# Side chains at the interface of a minibinder and an ApaG domain

The starting design is a 65-residue, three-helix minibinder that lies across the strands and neighbouring loops of its target, an ApaG domain-containing protein from Moritella. All structures and binding effects here are computed predictions, not experimental measurements.

Target sequence: MVSVADSFTLIIDTEYVEEVSVPAQHRYFFTYTITLTNPLSQSVNLSSIQLLLTDSDGTVSELNNPFQDNDYLISSQQDFCYSNDIITHSPLSIVQGKIELQLNASELVVITVEPFRLVTPNLLH

Starting binder sequence: NEEELAYAKYLAKQLQFLYGILRDNPGMSEEEFEEIFAQIKEVRKELRKYYNPYKKELAKYWWSQ

In silico complex, binder last:
Amino acid sequence: MVSVADSFTLIIDTEYVEEVSVPAQHRYFFTYTITLTNPLSQSVNLSSIQLLLTDSDGTVSELNNPFQDNDYLISSQQDFCYSNDIITHSPLSIVQGKIELQLNASELVVITVEPFRLVTPNLLH
Amino acid sequence: NEEELAYAKYLAKQLQFLYGILRDNPGMSEEEFEEIFAQIKEVRKELRKYYNPYKKELAKYWWSQ
Repeated sequence: MVSVADSFTLIIDTEYVEEVSVPAQHRYFFTYTITLTNPLSQSVNLSSIQLLLTDSDGTVSELNNPFQDNDYLISSQQDFCYSNDIITHSPLSIVQGKIELQLNASELVVITVEPFRLVTPNLLH
Repeated sequence: NEEELAYAKYLAKQLQFLYGILRDNPGMSEEEFEEIFAQIKEVRKELRKYYNPYKKELAKYWWSQ
């Protein structure tokens, strides 16, 4: 029942950074952290993180893939943390996408990044 | 190793400095903001090479507490 992809733990944390945001200029600064845990007894090669940002104004943009130059090897039972900054034009945006892992020369595993919100605290009330 | 960790700490402090520029200058032009944000992205790219091996020592320099 559980696929290899489902065995990986993916945790997403987001934070609105009020002190560097300028809402009057439609500039909302967020950080997000992706924590991926390799449950396998072997290393896996993290080859891409592909995310799309959908702003409330309907704008869709691709977020930078940090692995354009090289992959990252995640050792057995270790986690991998990736953090980045995003500037949005509205207080609510959605991020979604996928993470690609190479188990070996012929086996690719795709982990779905379920949609998550970038939202200011004001809107959470 | 000690040299790598020292470099990683230097990068983390540079990142904090750049965030401080944004925090302290909310009236900066869009062009100035994009320039600082581009520098932040470059520092993050370089720091990423060292973050996972040294994340315990580097955790205190991150926005998320």

On binder helix 1, Y19 rests against target F29 and hydrogen-bonds to target D85, while L22 and R23 meet the target loop at V20 and E19. Helix 2 sets F33 and F37 against target R27, F29 and I87, pairs R44 with target D85, and continues along the same strand with R48 and Y51. Beyond it, binder N52 hydrogen-bonds to the backbone of target C81, and K55 on helix 3 forms a salt bridge with target D79.

Each variant is made from the best design so far, called the reference, and compared with it.

## N52D

N52D is predicted to bind far more weakly. The binder's loop asparagine sits against target Y72 and F80 and bonds to the C81 backbone, whereas the variant cannot be placed reliably. Aspartate has nearly the same shape, so the likely trouble is chemical: its side chain cannot donate a hydrogen bond, and it brings negative charge near target D79.

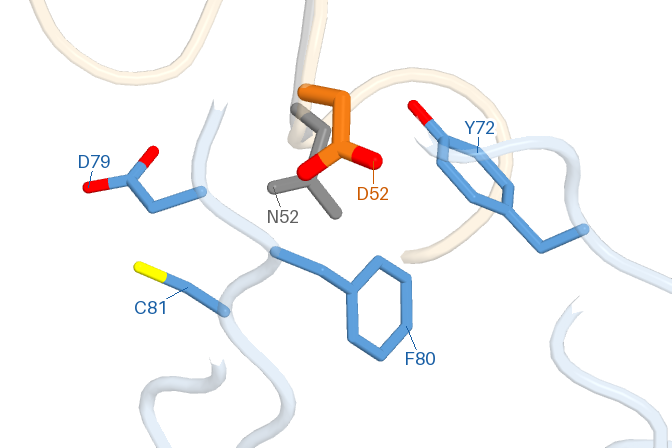
N52D, laid onto the earlier pose near target Y72, D79, F80 and C81, with the old side chain gray, the new one orange and target residues blue. Dashes in these pictures mark polar contacts in a single prediction; the text counts only contacts that most of the models share.

## F33E and P53Y

With F33E and P53Y, predicted binding is sharply reduced. In the reference, binder F33 covers target R27 and I87, and binder P53 only grazes target Y72. No dependable complex emerges for the variant. A carboxylate would make a poor partner for isoleucine, though losing the loop proline may also matter.

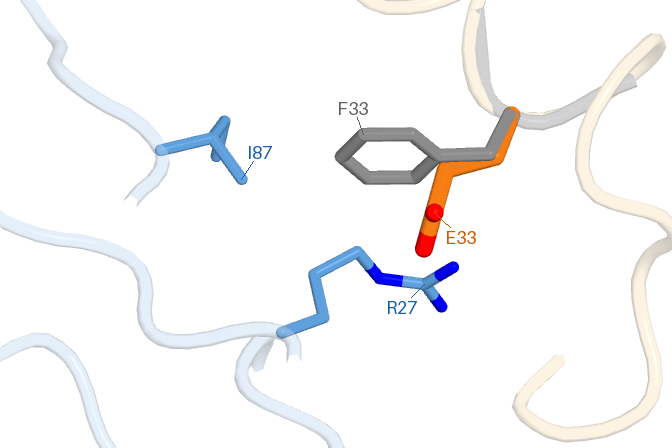
F33E, laid onto the earlier pose, beside target R27 and I87.

## K55R and W63K

K55R with W63K comes out far behind in the prediction. Binder K55 engages both the charge and the backbone of target D79, while binder W63 has no lasting partner. Arginine keeps the charge, yet the variant has no trustworthy binding geometry, and the old contacts do not reveal which mutation is responsible.

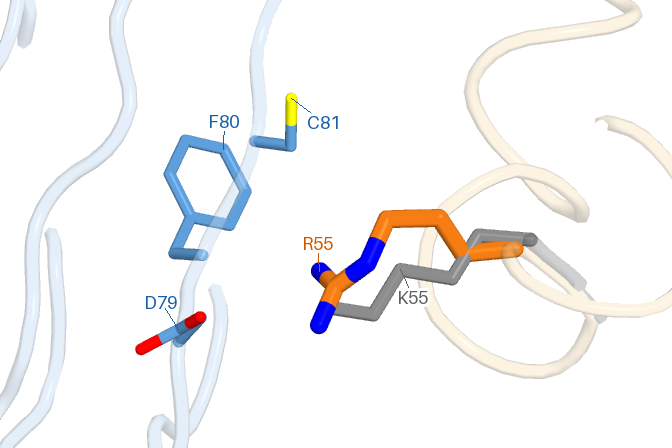
K55R with target D79, F80 and C81.

## L22V

L22V alone greatly reduces predicted binding. The leucine reaches from helix 1 to target V20; with valine, the binder's placement becomes uncertain. Valine is shorter and branches next to the backbone, so it may both fall short of the target loop and suit the helix less well.

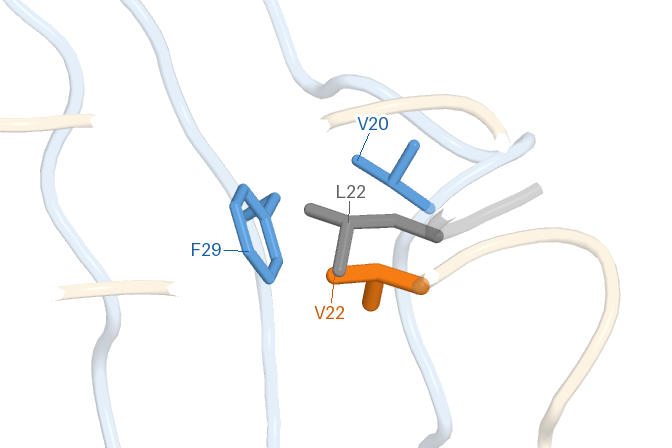
L22V beside target V20 and F29.

## N52M and W62Q

The pair N52M and W62Q is predicted to bind more weakly, and its position on the target is unresolved. Methionine has no polar group to take over the asparagine's bond to the target C81 backbone. That is a plausible cause, since binder W62 makes no persistent contact here, but the mutations are not separated.

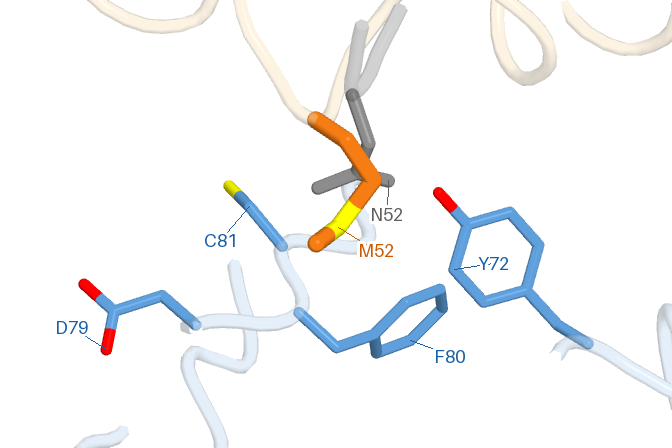
N52M among target Y72, D79, F80 and C81.

## Y19R and R48N

Y19R with R48N improves predicted binding, and both are carried forward. Binder R19 gives up the tyrosine's contact with target F29, but forms a salt bridge with target D85 and a hydrogen bond to T31. Binder N48 leaves target P66, stays against Y82 and adds a bond to the S83 backbone. Nearby, binder F37 and I40 gain contacts with target I86 and D85, respectively, as binder R44 loses some packing. Either new polar pairing could account for the gain.

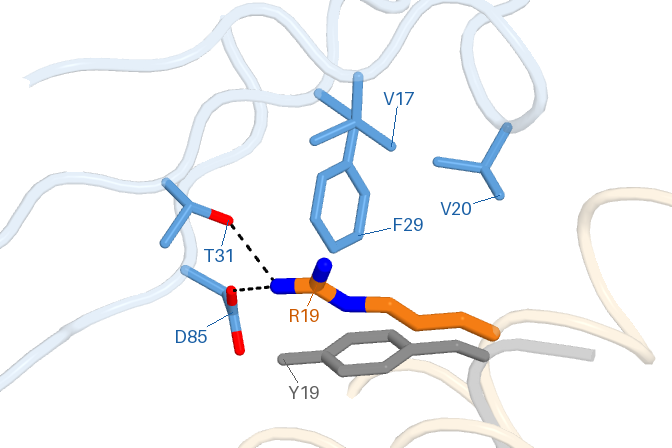
Y19R with target V17, V20, F29, T31 and D85.

## N52S

N52S comes out ahead in the prediction and becomes the reference. Serine keeps the hydrogen bond to the target C81 backbone while shedding the asparagine's packing against Y72, F80 and C81. Binder K45 now meets target P66 and F67, and binder K55 touches target C81. A smaller neutral donor may preserve the bond while letting its neighbours settle, which would also fit the results with aspartate and methionine.

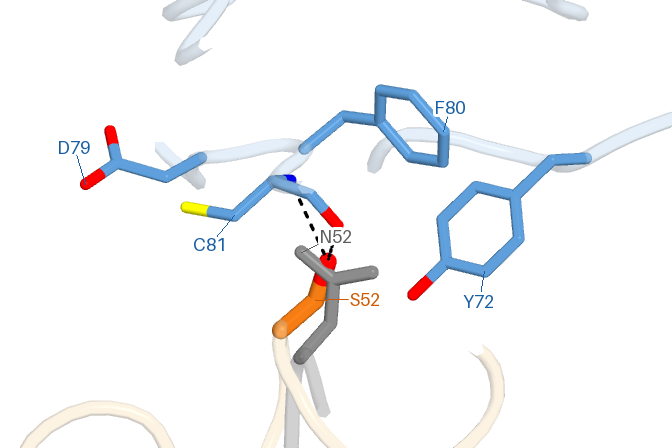
N52S beside target Y72, D79, F80 and C81.

## E34Q

Predicted binding is essentially unchanged by E34Q, which is not kept. Neither side chain at this helix 2 position holds a contact with the target, so its charge appears to matter little.

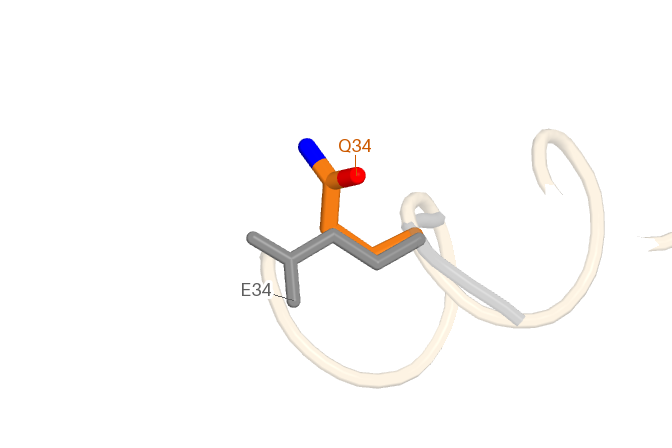
E34Q, with no target residue near enough to draw.

## N48R

N48R, which restores the starting residue, is predicted to bind far more weakly. The asparagine lies against target Y82 and bonds to the S83 backbone; with arginine, no reliable arrangement is found. This supports a contribution from R48N to the earlier gain. The starting design did accommodate arginine, so its bulk may be especially awkward alongside binder R19 and S52.

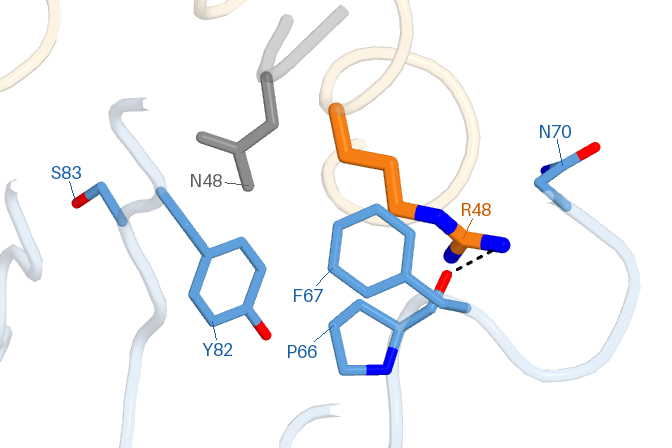
N48R with target P66, F67, N70, Y82 and S83.

## L22Y and K45Y

Together, L22Y and K45Y strongly reduce predicted binding. Binder Y22 keeps target V20 but trades F29 for I87. Binder Y45 retains target P66 and F67 and adds Q68, including a backbone hydrogen bond, while a bond from binder W62 to target T33 disappears. The added contacts do not rescue the variant, perhaps because tyrosine fits the leucine's site poorly.

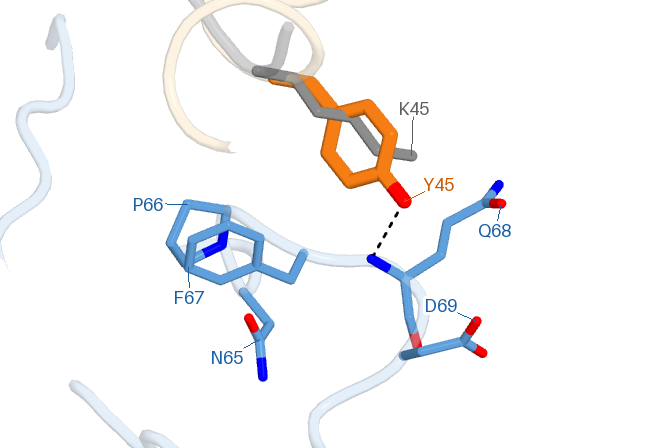
K45Y against target N65, P66, F67, Q68 and D69.

## L22V and F37W

The variant carrying L22V and F37W falls far behind in the prediction. The valine still touches target V20 but no longer reaches F29. The tryptophan keeps the phenylalanine's target partners, F29, D85, I86 and I87, although binder I40 and K45 lose contacts. Since L22V was damaging alone, this says little about tryptophan itself.

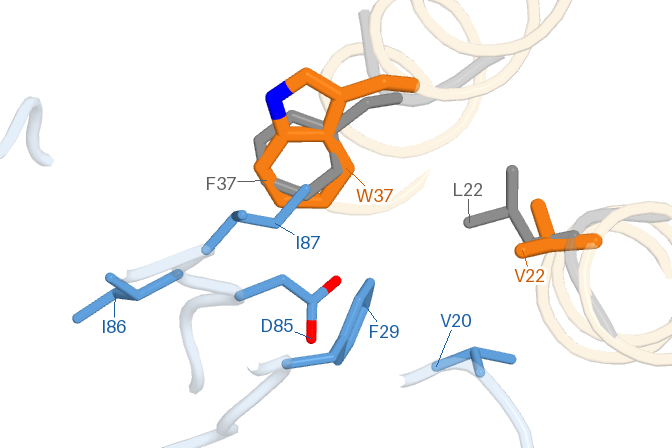
F37W and L22V with target V20, F29, D85, I86 and I87.

## L22H

L22H is predicted to bind much more weakly. Histidine stays on target V20 but contacts V22 in place of F29, and binder R19 loses its links to target T31 and D85. Leucine may therefore do more than bury surface: by spanning target V20 and F29, it could hold helix 1 where the arginine can reach its partners.

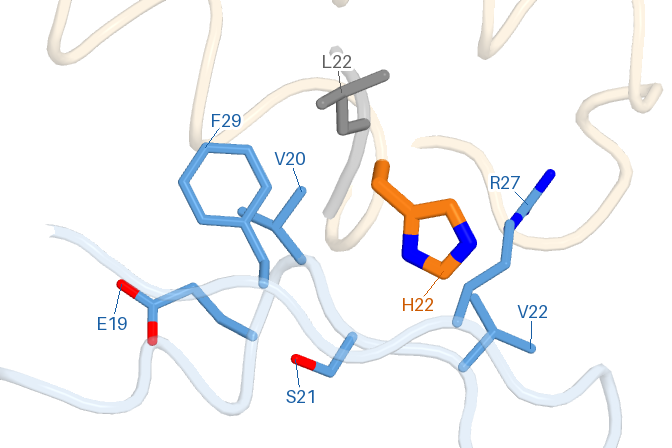
L22H among target E19, V20, S21, V22, R27 and F29.

## Y51P and W63K

Predicted binding is reduced with Y51P and W63K. Proline gives up the tyrosine's contact with target C81 and only brushes Y72. Lysine loses the contacts that binder W63 makes in this reference with target D13 and E15, and the salt bridge from binder K55 to target D79 also goes. Proline may distort the end of helix 2, but either mutation could contribute.

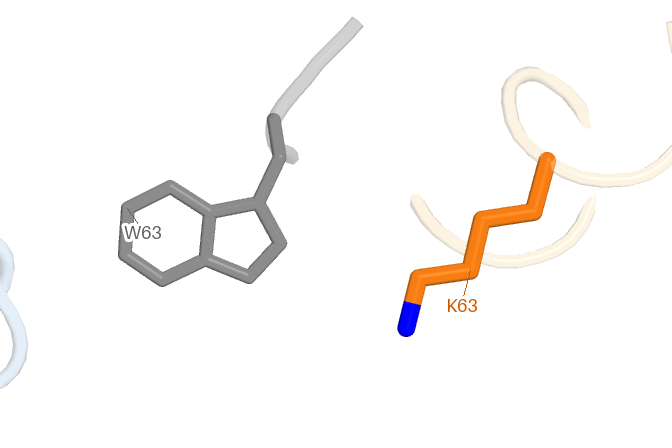
W63K, with the old binder laid onto the new pose and no target residue near enough to draw.

## F37S and Y51R

F37S with Y51R causes a large drop in predicted binding and leaves the complex ill-defined. Serine is too small to cover target F29, D85, I86 and I87 as phenylalanine does, and arginine puts a charge where a ring met target C81. Lost hydrophobic packing is a reasonable explanation at either site.

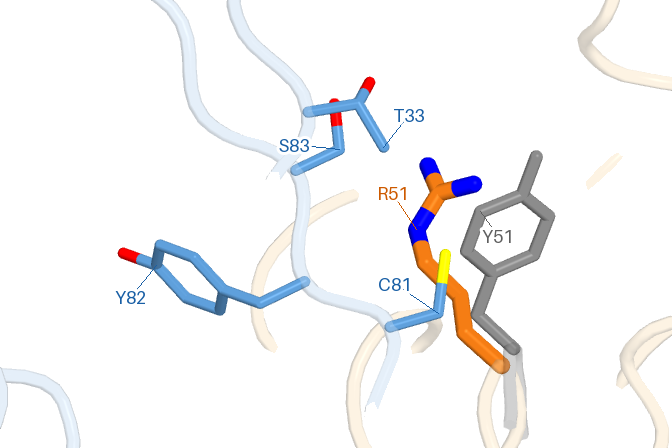
Y51R near target T33, C81, Y82 and S83.

## N48A and W63Q

N48A and W63Q leave predicted binding about level, and the reference stands. Alanine loses the bond to the target S83 backbone but nestles against P66, F67 and Y82. Glutamine drops the tryptophan's contacts with target D13 and E15. Elsewhere, binder R19 and R44 gain packing while binder K55 loses its salt bridge. These changes may offset one another, and compactness at binder position 48 may count for more than the hydrogen bond.

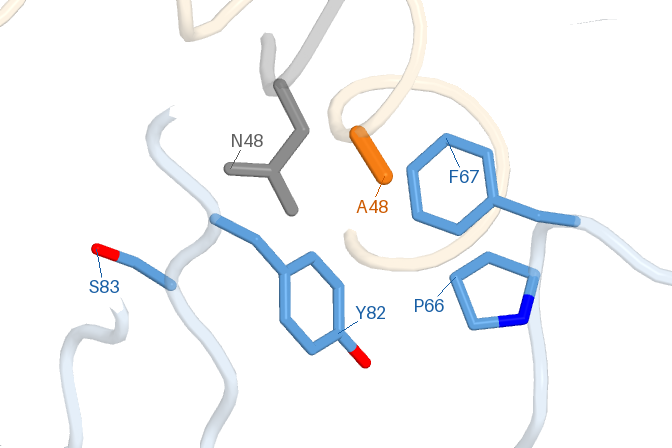
N48A with target P66, F67, Y82 and S83.

## R23H and F33I

The combination of R23H and F33I is predicted to bind far more weakly. Histidine still touches target E19, but isoleucine loses the phenylalanine's hold on target R27 and I87. The missing ring is a likely cause, although a mostly neutral histidine may also suit the nearby glutamate less well than arginine does.

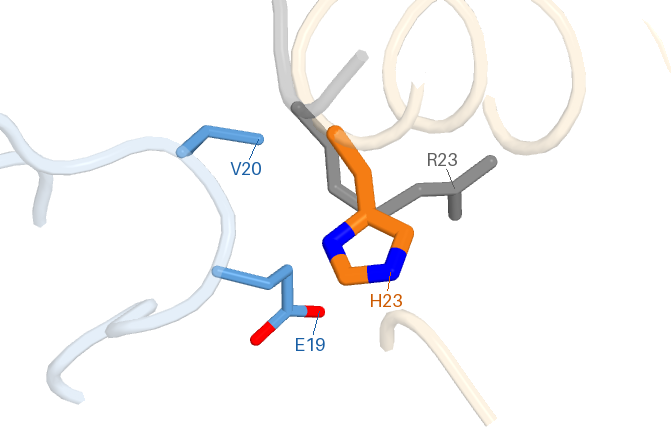
R23H beside target E19 and V20.

## Y51L and S64A

Y51L with S64A is predicted to bind more tightly and becomes the reference. Leucine contacts target Y82 as well as C81, and binder S52 gains target Y72, though binder K45 and W62 lose contacts. Binder position 64 stays free of the target either way. A better nonpolar fit at position 51 is the natural reading, but an indirect effect of S64A remains possible.

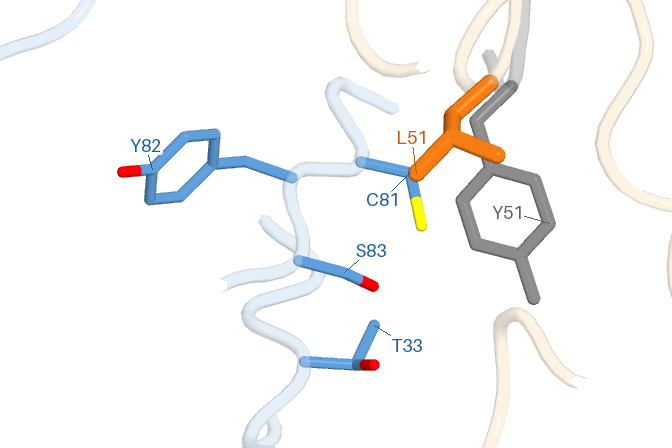
Y51L near target T33, C81, Y82 and S83.

## S52P and K60D

S52P and K60D come out behind in the prediction. Proline lies against target Y72, F80 and C81 but cannot donate a hydrogen bond, and serine's link to the C81 backbone is gone. That loss fits the other results at binder position 52. Binder residue 60 stays off the target, though its charge reversal could act indirectly.

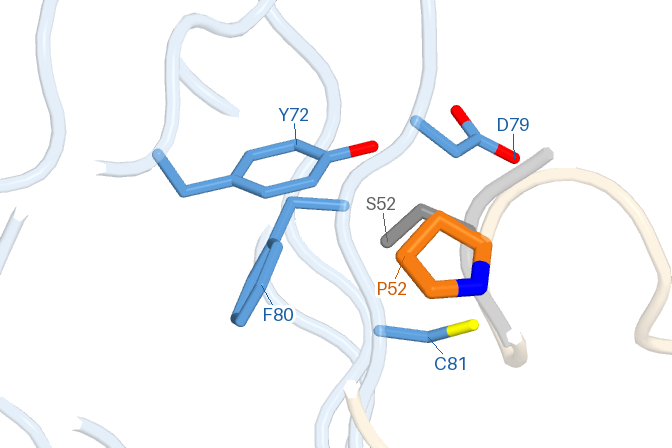
S52P among target Y72, D79, F80 and C81.

## Q16M and K41G

With Q16M and K41G, predicted binding is roughly unchanged, and neither is retained. Both binder positions lack a stable target contact before and after. Binder R44 replaces I40 in packing against target D85, with no evident consequence.

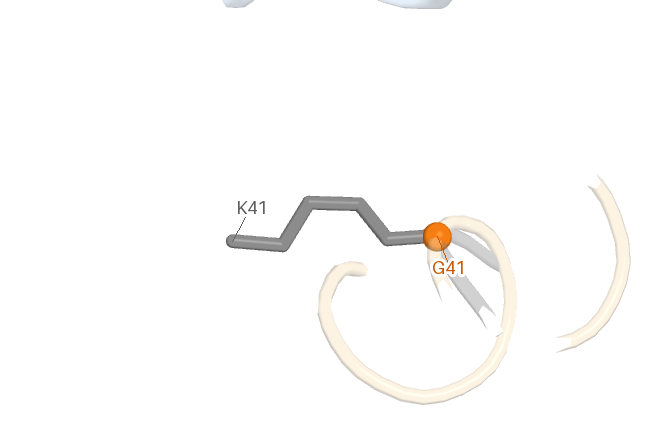
K41G, with no target residue close enough to show.

## The final design and what the target favors

The best design carries Y19R, R48N, Y51L, N52S and S64A. It is predicted to bind far more tightly than the start, with a confidently modelled interface.

Final binder sequence: NEEELAYAKYLAKQLQFLRGILRDNPGMSEEEFEEIFAQIKEVRKELNKYLSPYKKELAKYWWAQ

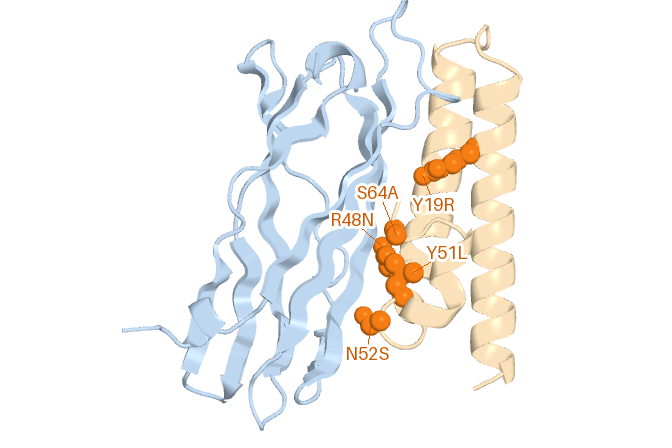
The whole final complex, with the target pale blue, the binder pale orange and side chains that differ from the start as orange spheres.

The predictions favor a well-fitted hydrophobic cover over target V20, F29 and I87. Binder L22 is the clearest case, since valine and histidine each do much worse on their own. Binder F33 and F37 complete the cover, although the evidence for those rings comes from paired mutations. Around them, positive binder side chains face the target's acids: R19 and R44 at D85, R23 at E19, and K55 at D79.

Along the target strand from C81 to S83, the predictions favor compact, uncharged binder residues: asparagine at 48, with alanine apparently tolerated, leucine at 51, and serine at 52 to bond with the backbone. They argue against arginine at 48 and aspartate at 52 and, less directly, against proline at 51 or 52 and removal of the rings at 33 and 37. Binder positions 16, 34 and 41 tolerate the changes tried, so the priority is to preserve the hydrophobic cover, the charge pairing at target D85 and the hydrogen bond to target C81.